# Mutating a minibinder against a DUF6970 protein

A histidine on a short helix marks the binding site on the target, a DUF6970 domain-containing protein from Xanthomonadales. Three aromatic side chains of a 68-residue minibinder gather around it. All structures here, and all gains, losses and neutral effects, are computational estimates rather than measurements.

Target sequence: MKAATIALALLATLATSGAACATKVQATAPWLDQLVARFQAEAVANPPRRILRYRYRGQTVYYVPPSCCDQPGILYDEAGTQVCEPDGGISGRGDGRCTDFHEQRSAESLIWSDSRSR

Starting binder: GNYRYGEYDDLRFFLYDDGKVKVIFSEDGEEDPELAKKFKKSLKRFYKKNPGKIVSFQSLVKFFIKEL

The histidine is target His102, and the aromatics are binder Tyr3, Tyr5 and Phe14. The binder's first strand also follows the target loop containing Gly92 and Arg93, while its second helix begins beside target Ile90. Each variant is compared with the reference, the best design so far. All mutations are in the binder.

## Gln58Arg and Ile65Val

With Gln58Arg and Ile65Val in place, predicted binding rises. Both sit in the second helix. Gln58 rests against target Cys69, whereas the longer arginine reaches target Pro66, and binder Ile54 gains contact with target Ile90. Position 65 has no stable contact in either form. The new packing may explain the gain, though neither mutation is tested alone. Both are carried forward.

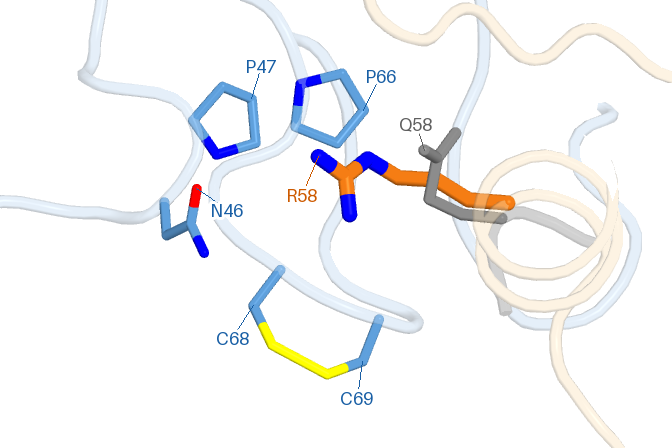
Gln58Arg, with the old side chain gray, the new one orange, and target Asn46, Pro47, Pro66, Cys68 and Cys69 blue. Dashes in these pictures mark polar contacts in a single prediction; the text goes by what most predictions agree on, which may be fewer bonds.

## Asn2Asp and Tyr5Leu

Asn2Asp with Tyr5Leu is predicted to impair binding severely, and no reliable bound arrangement emerges. Asn2 only grazes the target, but Tyr5, on the first strand, lies against target Asp87 and His102 and shares a backbone hydrogen bond with target Gly92. Leucine may be a poor substitute for that broad ring, although the added charge could also matter.

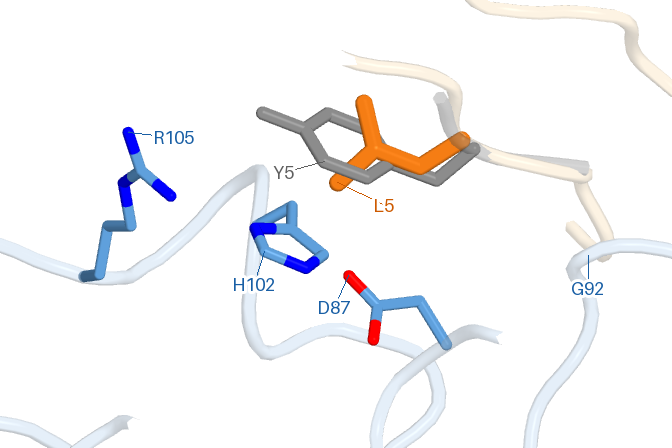
Tyr5Leu overlaid on the reference pose, near target Asp87, Gly92 and His102.

## Tyr3Gln and Arg4Thr

Here is what Tyr3Gln and Arg4Thr do to this binder: they lower its computed affinity. On the first strand, glutamine keeps Tyr3's hydrogen bond to the target Thr99 backbone but loses its contacts with target His102 and Glu103. Threonine replaces a like-charge pairing with a hydrogen bond to target Arg93. The lost aromatic packing plausibly outweighs that relief.

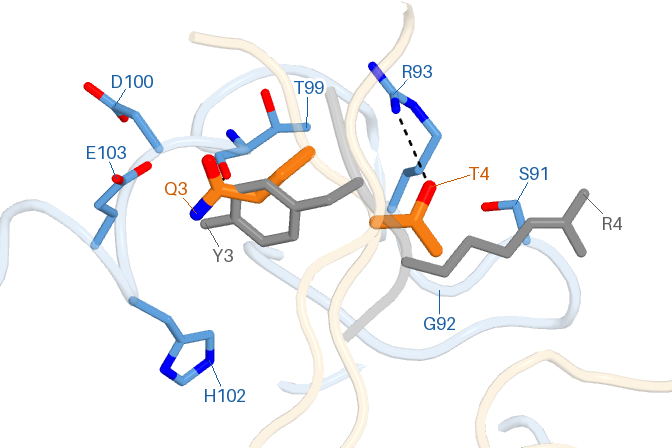
Tyr3Gln and Arg4Thr with target Arg93, Thr99, His102 and Glu103.

## Ser56Thr and Arg58Lys

For Ser56Thr with Arg58Lys, the affinity prediction points down. In the loop before the second helix, threonine still meets target Asp70 and Ile90 but lacks serine's hydrogen bond to the target Cys69 backbone. Lysine only brushes target Pro66, where arginine packs. Either loss could make these conservative substitutions costly.

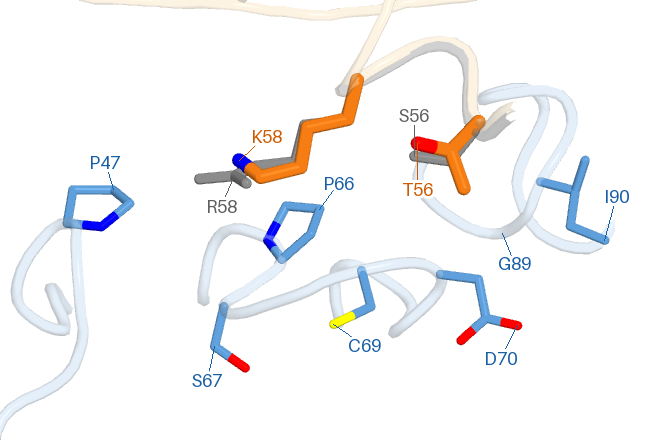
Ser56Thr and Arg58Lys beside target Pro66, Cys69, Asp70 and Ile90.

## Tyr5Thr and Phe57Ala

Relative to the reference, Tyr5Thr and Phe57Ala make a much poorer predicted binder, which cannot be placed with confidence. The original residues form backbone hydrogen bonds with target Gly92 and Ile90, respectively. Such bonds need no particular side chain, but the two rings may help hold strand and helix in position to make them.

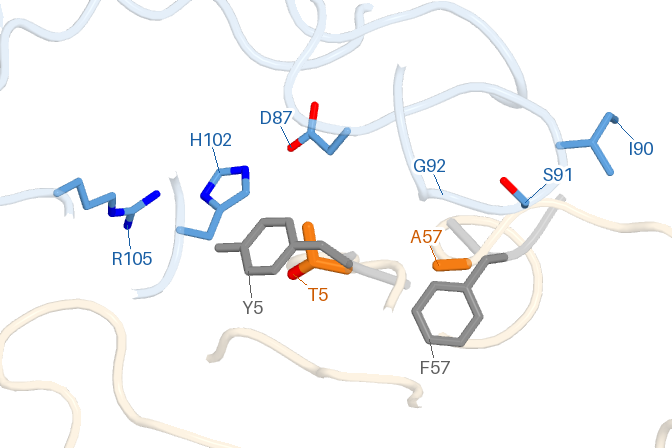
Tyr5Thr and Phe57Ala on the reference pose, with target Ile90, Gly92 and His102.

## Phe14Val and Ser56Leu

With Phe14Val and Ser56Leu in place, modelled binding falls sharply, and the binder's position becomes uncertain. Valine removes the second strand's ring from beside target His102. Leucine puts a bulky hydrocarbon where serine hydrogen-bonds to target Cys69. One side chain may be too small and the other too large.

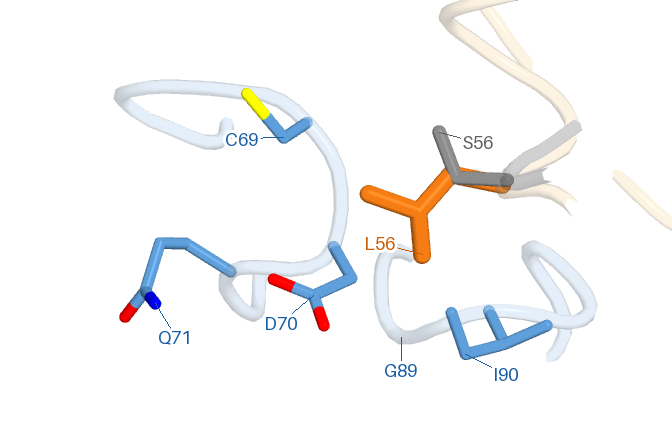
Ser56Leu overlaid on the reference pose, near target Cys69, Asp70 and Ile90.

## Tyr5Phe and Ile54Gln

Tyr5Phe with Ile54Gln is expected to impair binding. Phenylalanine preserves the contacts with target Asp87, Gly92 and His102, and loop residue 54 still touches target Ile90, although a polar amide may suit that nonpolar partner less well. Binder Glu7 also loses its salt bridge to target Arg50. The role of the tyrosine hydroxyl remains unresolved.

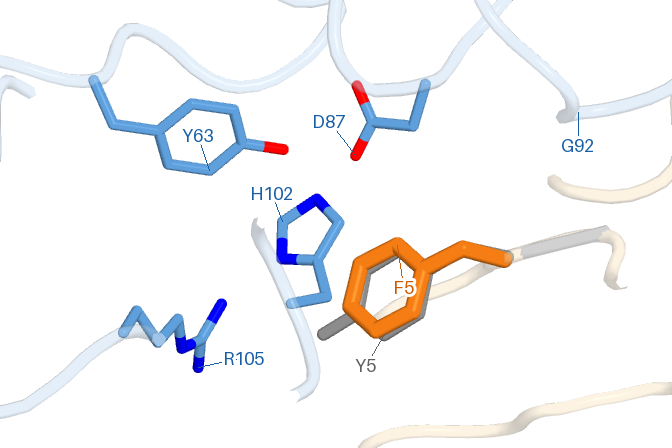
Tyr5Phe among target Tyr63, Asp87, Gly92, His102 and Arg105.

## Glu7Tyr and Ser59Leu

The effect of Glu7Tyr and Ser59Leu is a large drop in computed affinity, with no dependable model of the complex. Tyrosine cannot replace the first strand's salt bridge to target Arg50. Leucine adds bulk to the second helix, where serine just skims target Cys69. Lost attraction, crowding or both may be responsible.

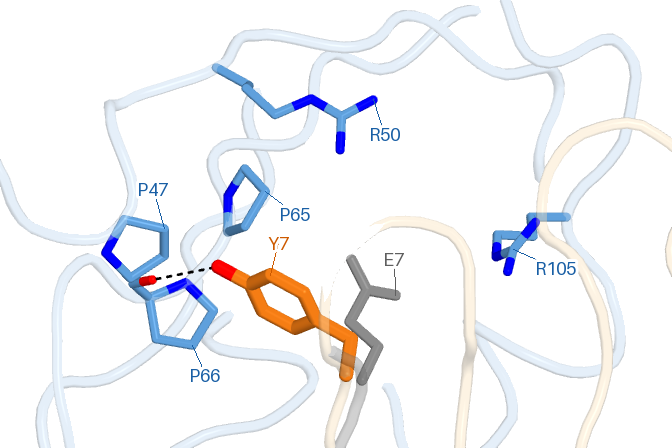
Glu7Tyr with target Pro47, Arg50, Pro65, Pro66 and Arg105.

## Arg4Lys and Arg58Ala

Arg4Lys with Arg58Ala registers a decrease in predicted affinity. Lysine keeps the positive charge and lies along target Ser91, Gly92 and Arg93. Alanine touches target Cys69 instead of Pro66, and binder Phe57 loses its backbone hydrogen bond to target Ile90. This suggests a less well seated helix, though either mutation could contribute.

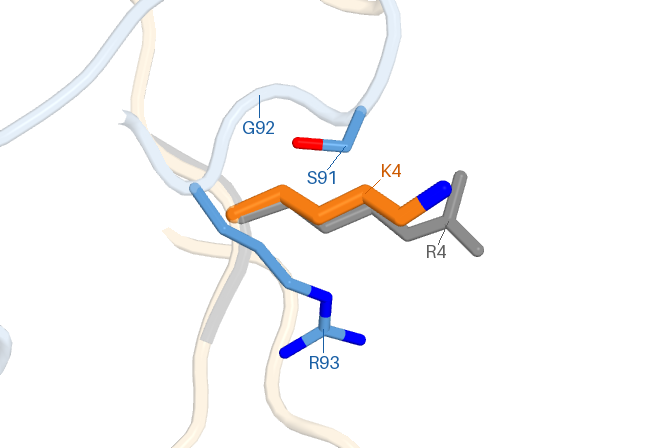
Arg4Lys beside target Ser91, Gly92 and Arg93.

## Arg4Gly and Phe14Tyr

Compared with the reference, Arg4Gly and Phe14Tyr give a far weaker modelled binder with no well-defined placement. Glycine removes the side chain lying against target Ser91 and Arg93 and may loosen the strand. Tyrosine adds a hydroxyl to the ring beside target His102, with an effect that cannot be separated out.

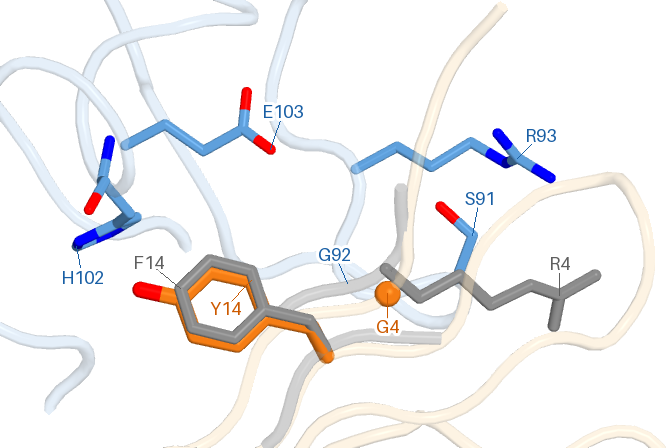
Arg4Gly and Phe14Tyr on the reference pose, with target Ser91, Arg93 and His102.

## Arg4Tyr

With Arg4Tyr alone, predicted binding falls steeply, leaving no trustworthy pose. Arg4 lies near the positive target Arg93, so removing its charge might look helpful. Its long, flexible side chain also packs along that target loop, however, and a rigid ring may be unable to follow the same path.

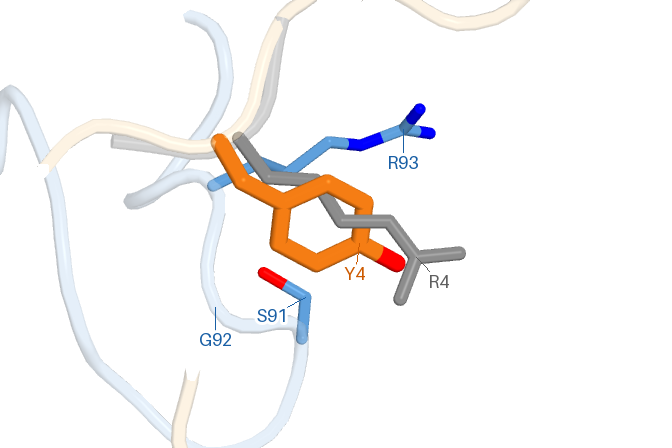
Arg4Tyr with target Ser91, Gly92 and Arg93.

## Phe14Trp

Phe14Trp is predicted to improve binding. Tryptophan keeps the packing against target His102 and adds a hydrogen bond to its backbone, something the indole NH can offer and phenylalanine cannot. Binder Arg12 gives up its own bond to that backbone, while binder Tyr8 gains contacts with target Asn46 and Pro47. Combining a ring and a donor appears to suit this site. The mutation joins the reference.

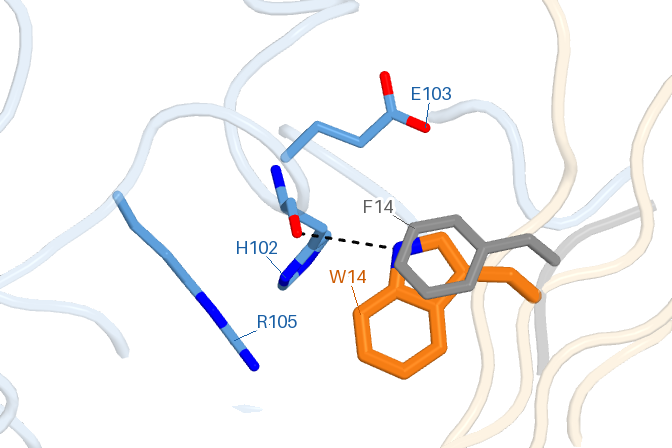
Phe14Trp beside target His102, Glu103 and Arg105.

## Asp9Glu and Trp14Phe

Together, Asp9Glu and Trp14Phe lower the computed affinity. Loop residue 9 goes from brushing target Pro47 and Arg50 to making no lasting contact. Phenylalanine still lies against target His102, but the hydrogen bond to that backbone passes back to binder Arg12. Undoing the tryptophan mutation is a likely cause, although Glu9 may contribute.

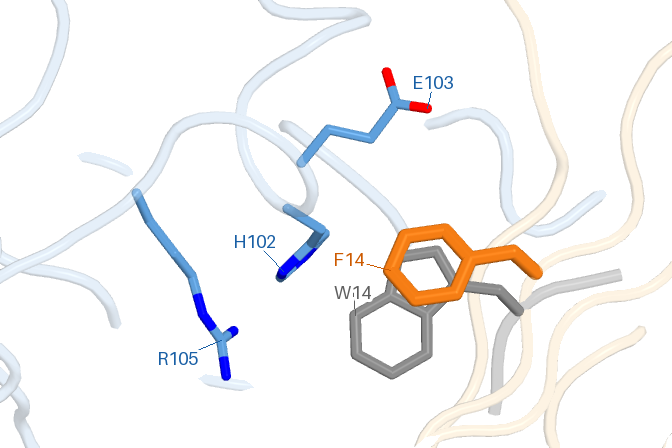
Trp14Phe beside target His102, Glu103 and Arg105.

## Gly6Ala and Phe25Asn

For Gly6Ala with Phe25Asn, the affinity prediction points up. These positions, on the first and third strands, make no persistent target contact before or after, and binder Tyr8 loses its hydrogen bond to target Asn46. The contacts do not explain the gain; an effect on the binder's own fold is possible. Both mutations are kept.

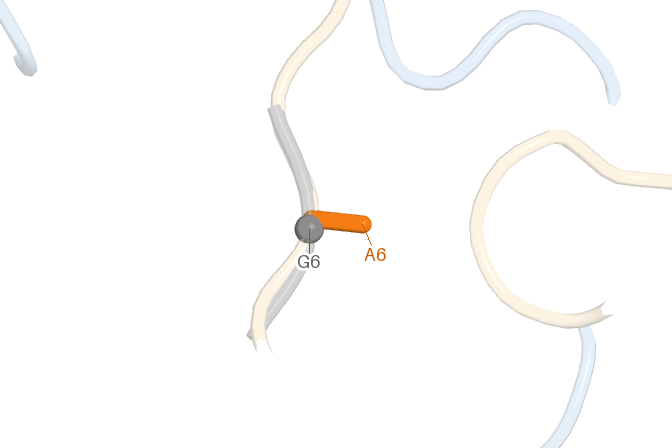
Gly6Ala, with no target residue close enough to draw.

## Arg4Leu and Asp17Lys

Relative to the reference, Arg4Leu and Asp17Lys make a far poorer predicted binder, without a credible docked position. Both original residues meet target Arg93, Arg4 by packing and loop residue Asp17 through a salt bridge. Lysine would turn that attraction into repulsion, while branched leucine may fit the target loop poorly.

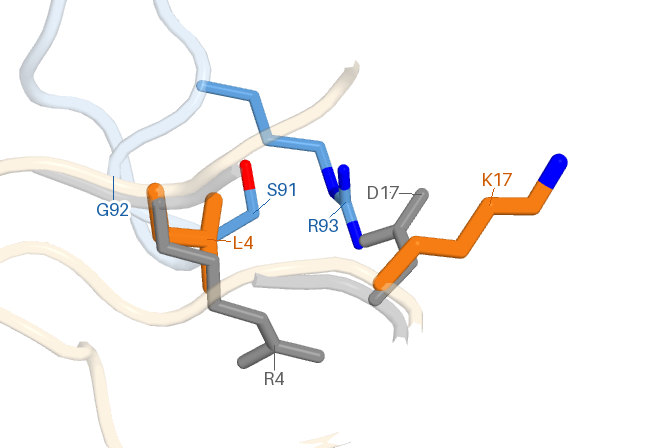
Arg4Leu and Asp17Lys on the reference pose, with target Ser91, Gly92 and Arg93.

## Trp14Gln and Ser56Leu

With Trp14Gln and Ser56Leu in place, expected binding drops greatly, and the pose is unresolved. Glutamine can donate a hydrogen bond but offers target His102 no ring. Leucine may crowd target Asp70 and Ile90, which serine contacts. Both variants containing Leu56 fare badly, but each also removes the aromatic at position 14, so the cause remains ambiguous.

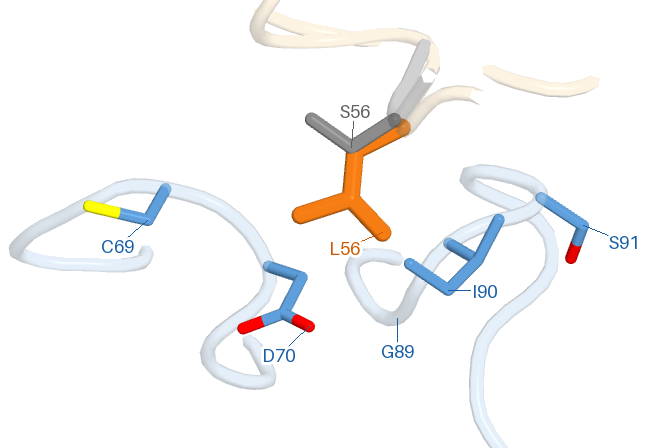
Ser56Leu on the reference pose, near target Cys69, Asp70, Ile90 and Ser91.

## Glu27Asp

Glu27Asp is predicted to make essentially no difference to binding. This loop residue shortens by one methylene, keeps its charge and has no regular target contact in either form, which fits a neutral result. The reference retains Glu27.

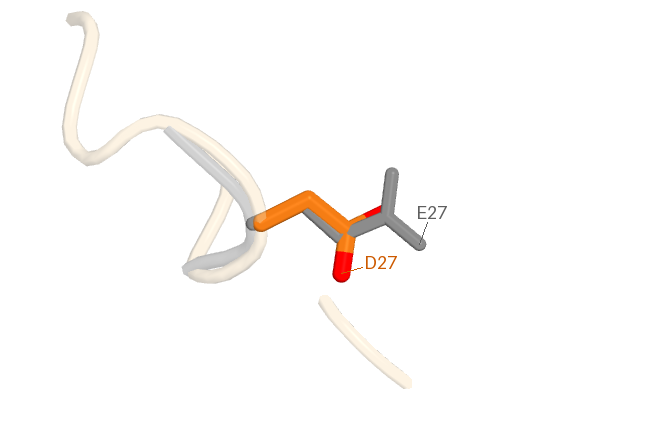
Glu27Asp, with no target residue near enough to show.

## Arg12Glu

Here is what Arg12Glu does: it greatly lowers modelled affinity. On the second strand, Arg12 forms a salt bridge with target Glu108 despite lying near target Arg50 and Arg105. Glutamate pairs with target Arg105 instead, and binder Trp14 loses its hydrogen bond to target His102. The new salt bridge apparently cannot repay the two lost interactions.

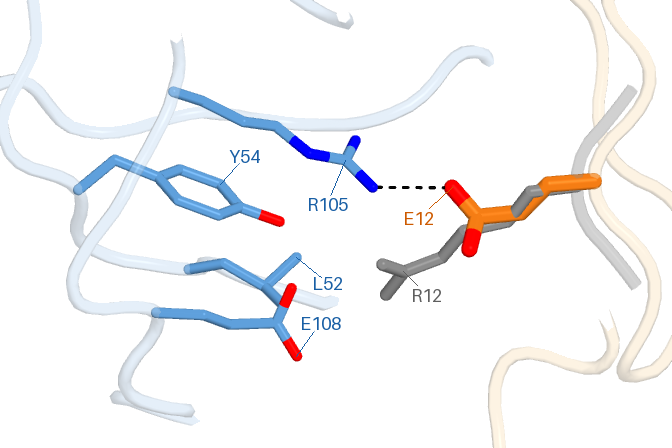
Arg12Glu among target Leu52, Tyr54, Arg105 and Glu108.

## The resulting design

The best design carries Gly6Ala, Phe14Trp, Phe25Asn, Gln58Arg and Ile65Val. It is predicted to bind far better than the starting design, and its interface is modelled with confidence.

Final sequence: GNYRYAEYDDLRFWLYDDGKVKVINSEDGEEDPELAKKFKKSLKRFYKKNPGKIVSFRSLVKFFVKEL

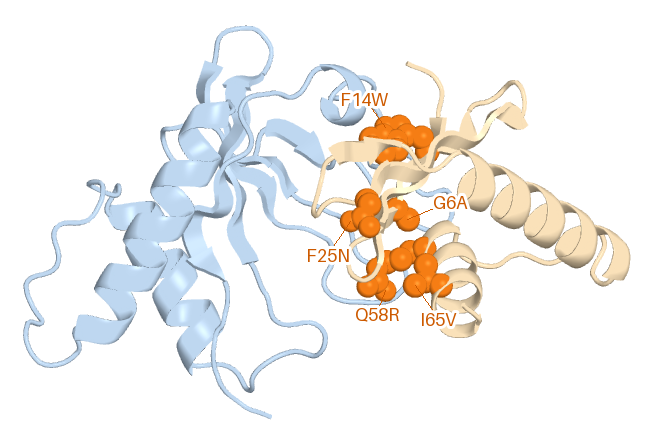
The final complex, with the target pale blue, the binder pale orange and side chains that differ from the start as orange spheres.

## What this target wants from a binder

The predictions favor aromatic side chains around target His102: tyrosines at binder positions 3 and 5, and tryptophan at 14, the only gain traced to a single mutation. Binder Tyr16 extends this patch by hydrogen-bonding to target Glu103.

Along the target loop from Ile90 to Arg93, the favored design makes backbone hydrogen bonds through Tyr5 and Phe57 and packs with a long Arg4, a nonpolar Ile54 and a small Ser56. Its charges are matched locally: binder Glu7 with target Arg50, binder Asp17 with target Arg93, and binder Arg12 with target Glu108. Binder Ala6, Asn25, Arg58 and Val65 arrive in favorable pairs, but none is a steady contact in the final interface.

The predictions argue most directly against tyrosine at position 4 and glutamate at 12, so a nearby like charge is not sufficient reason to replace an arginine. With less certainty, because the mutations come in pairs, they also disfavor removing the aromatic rings, enlarging Ser56, and giving up the acids at 7 and 17.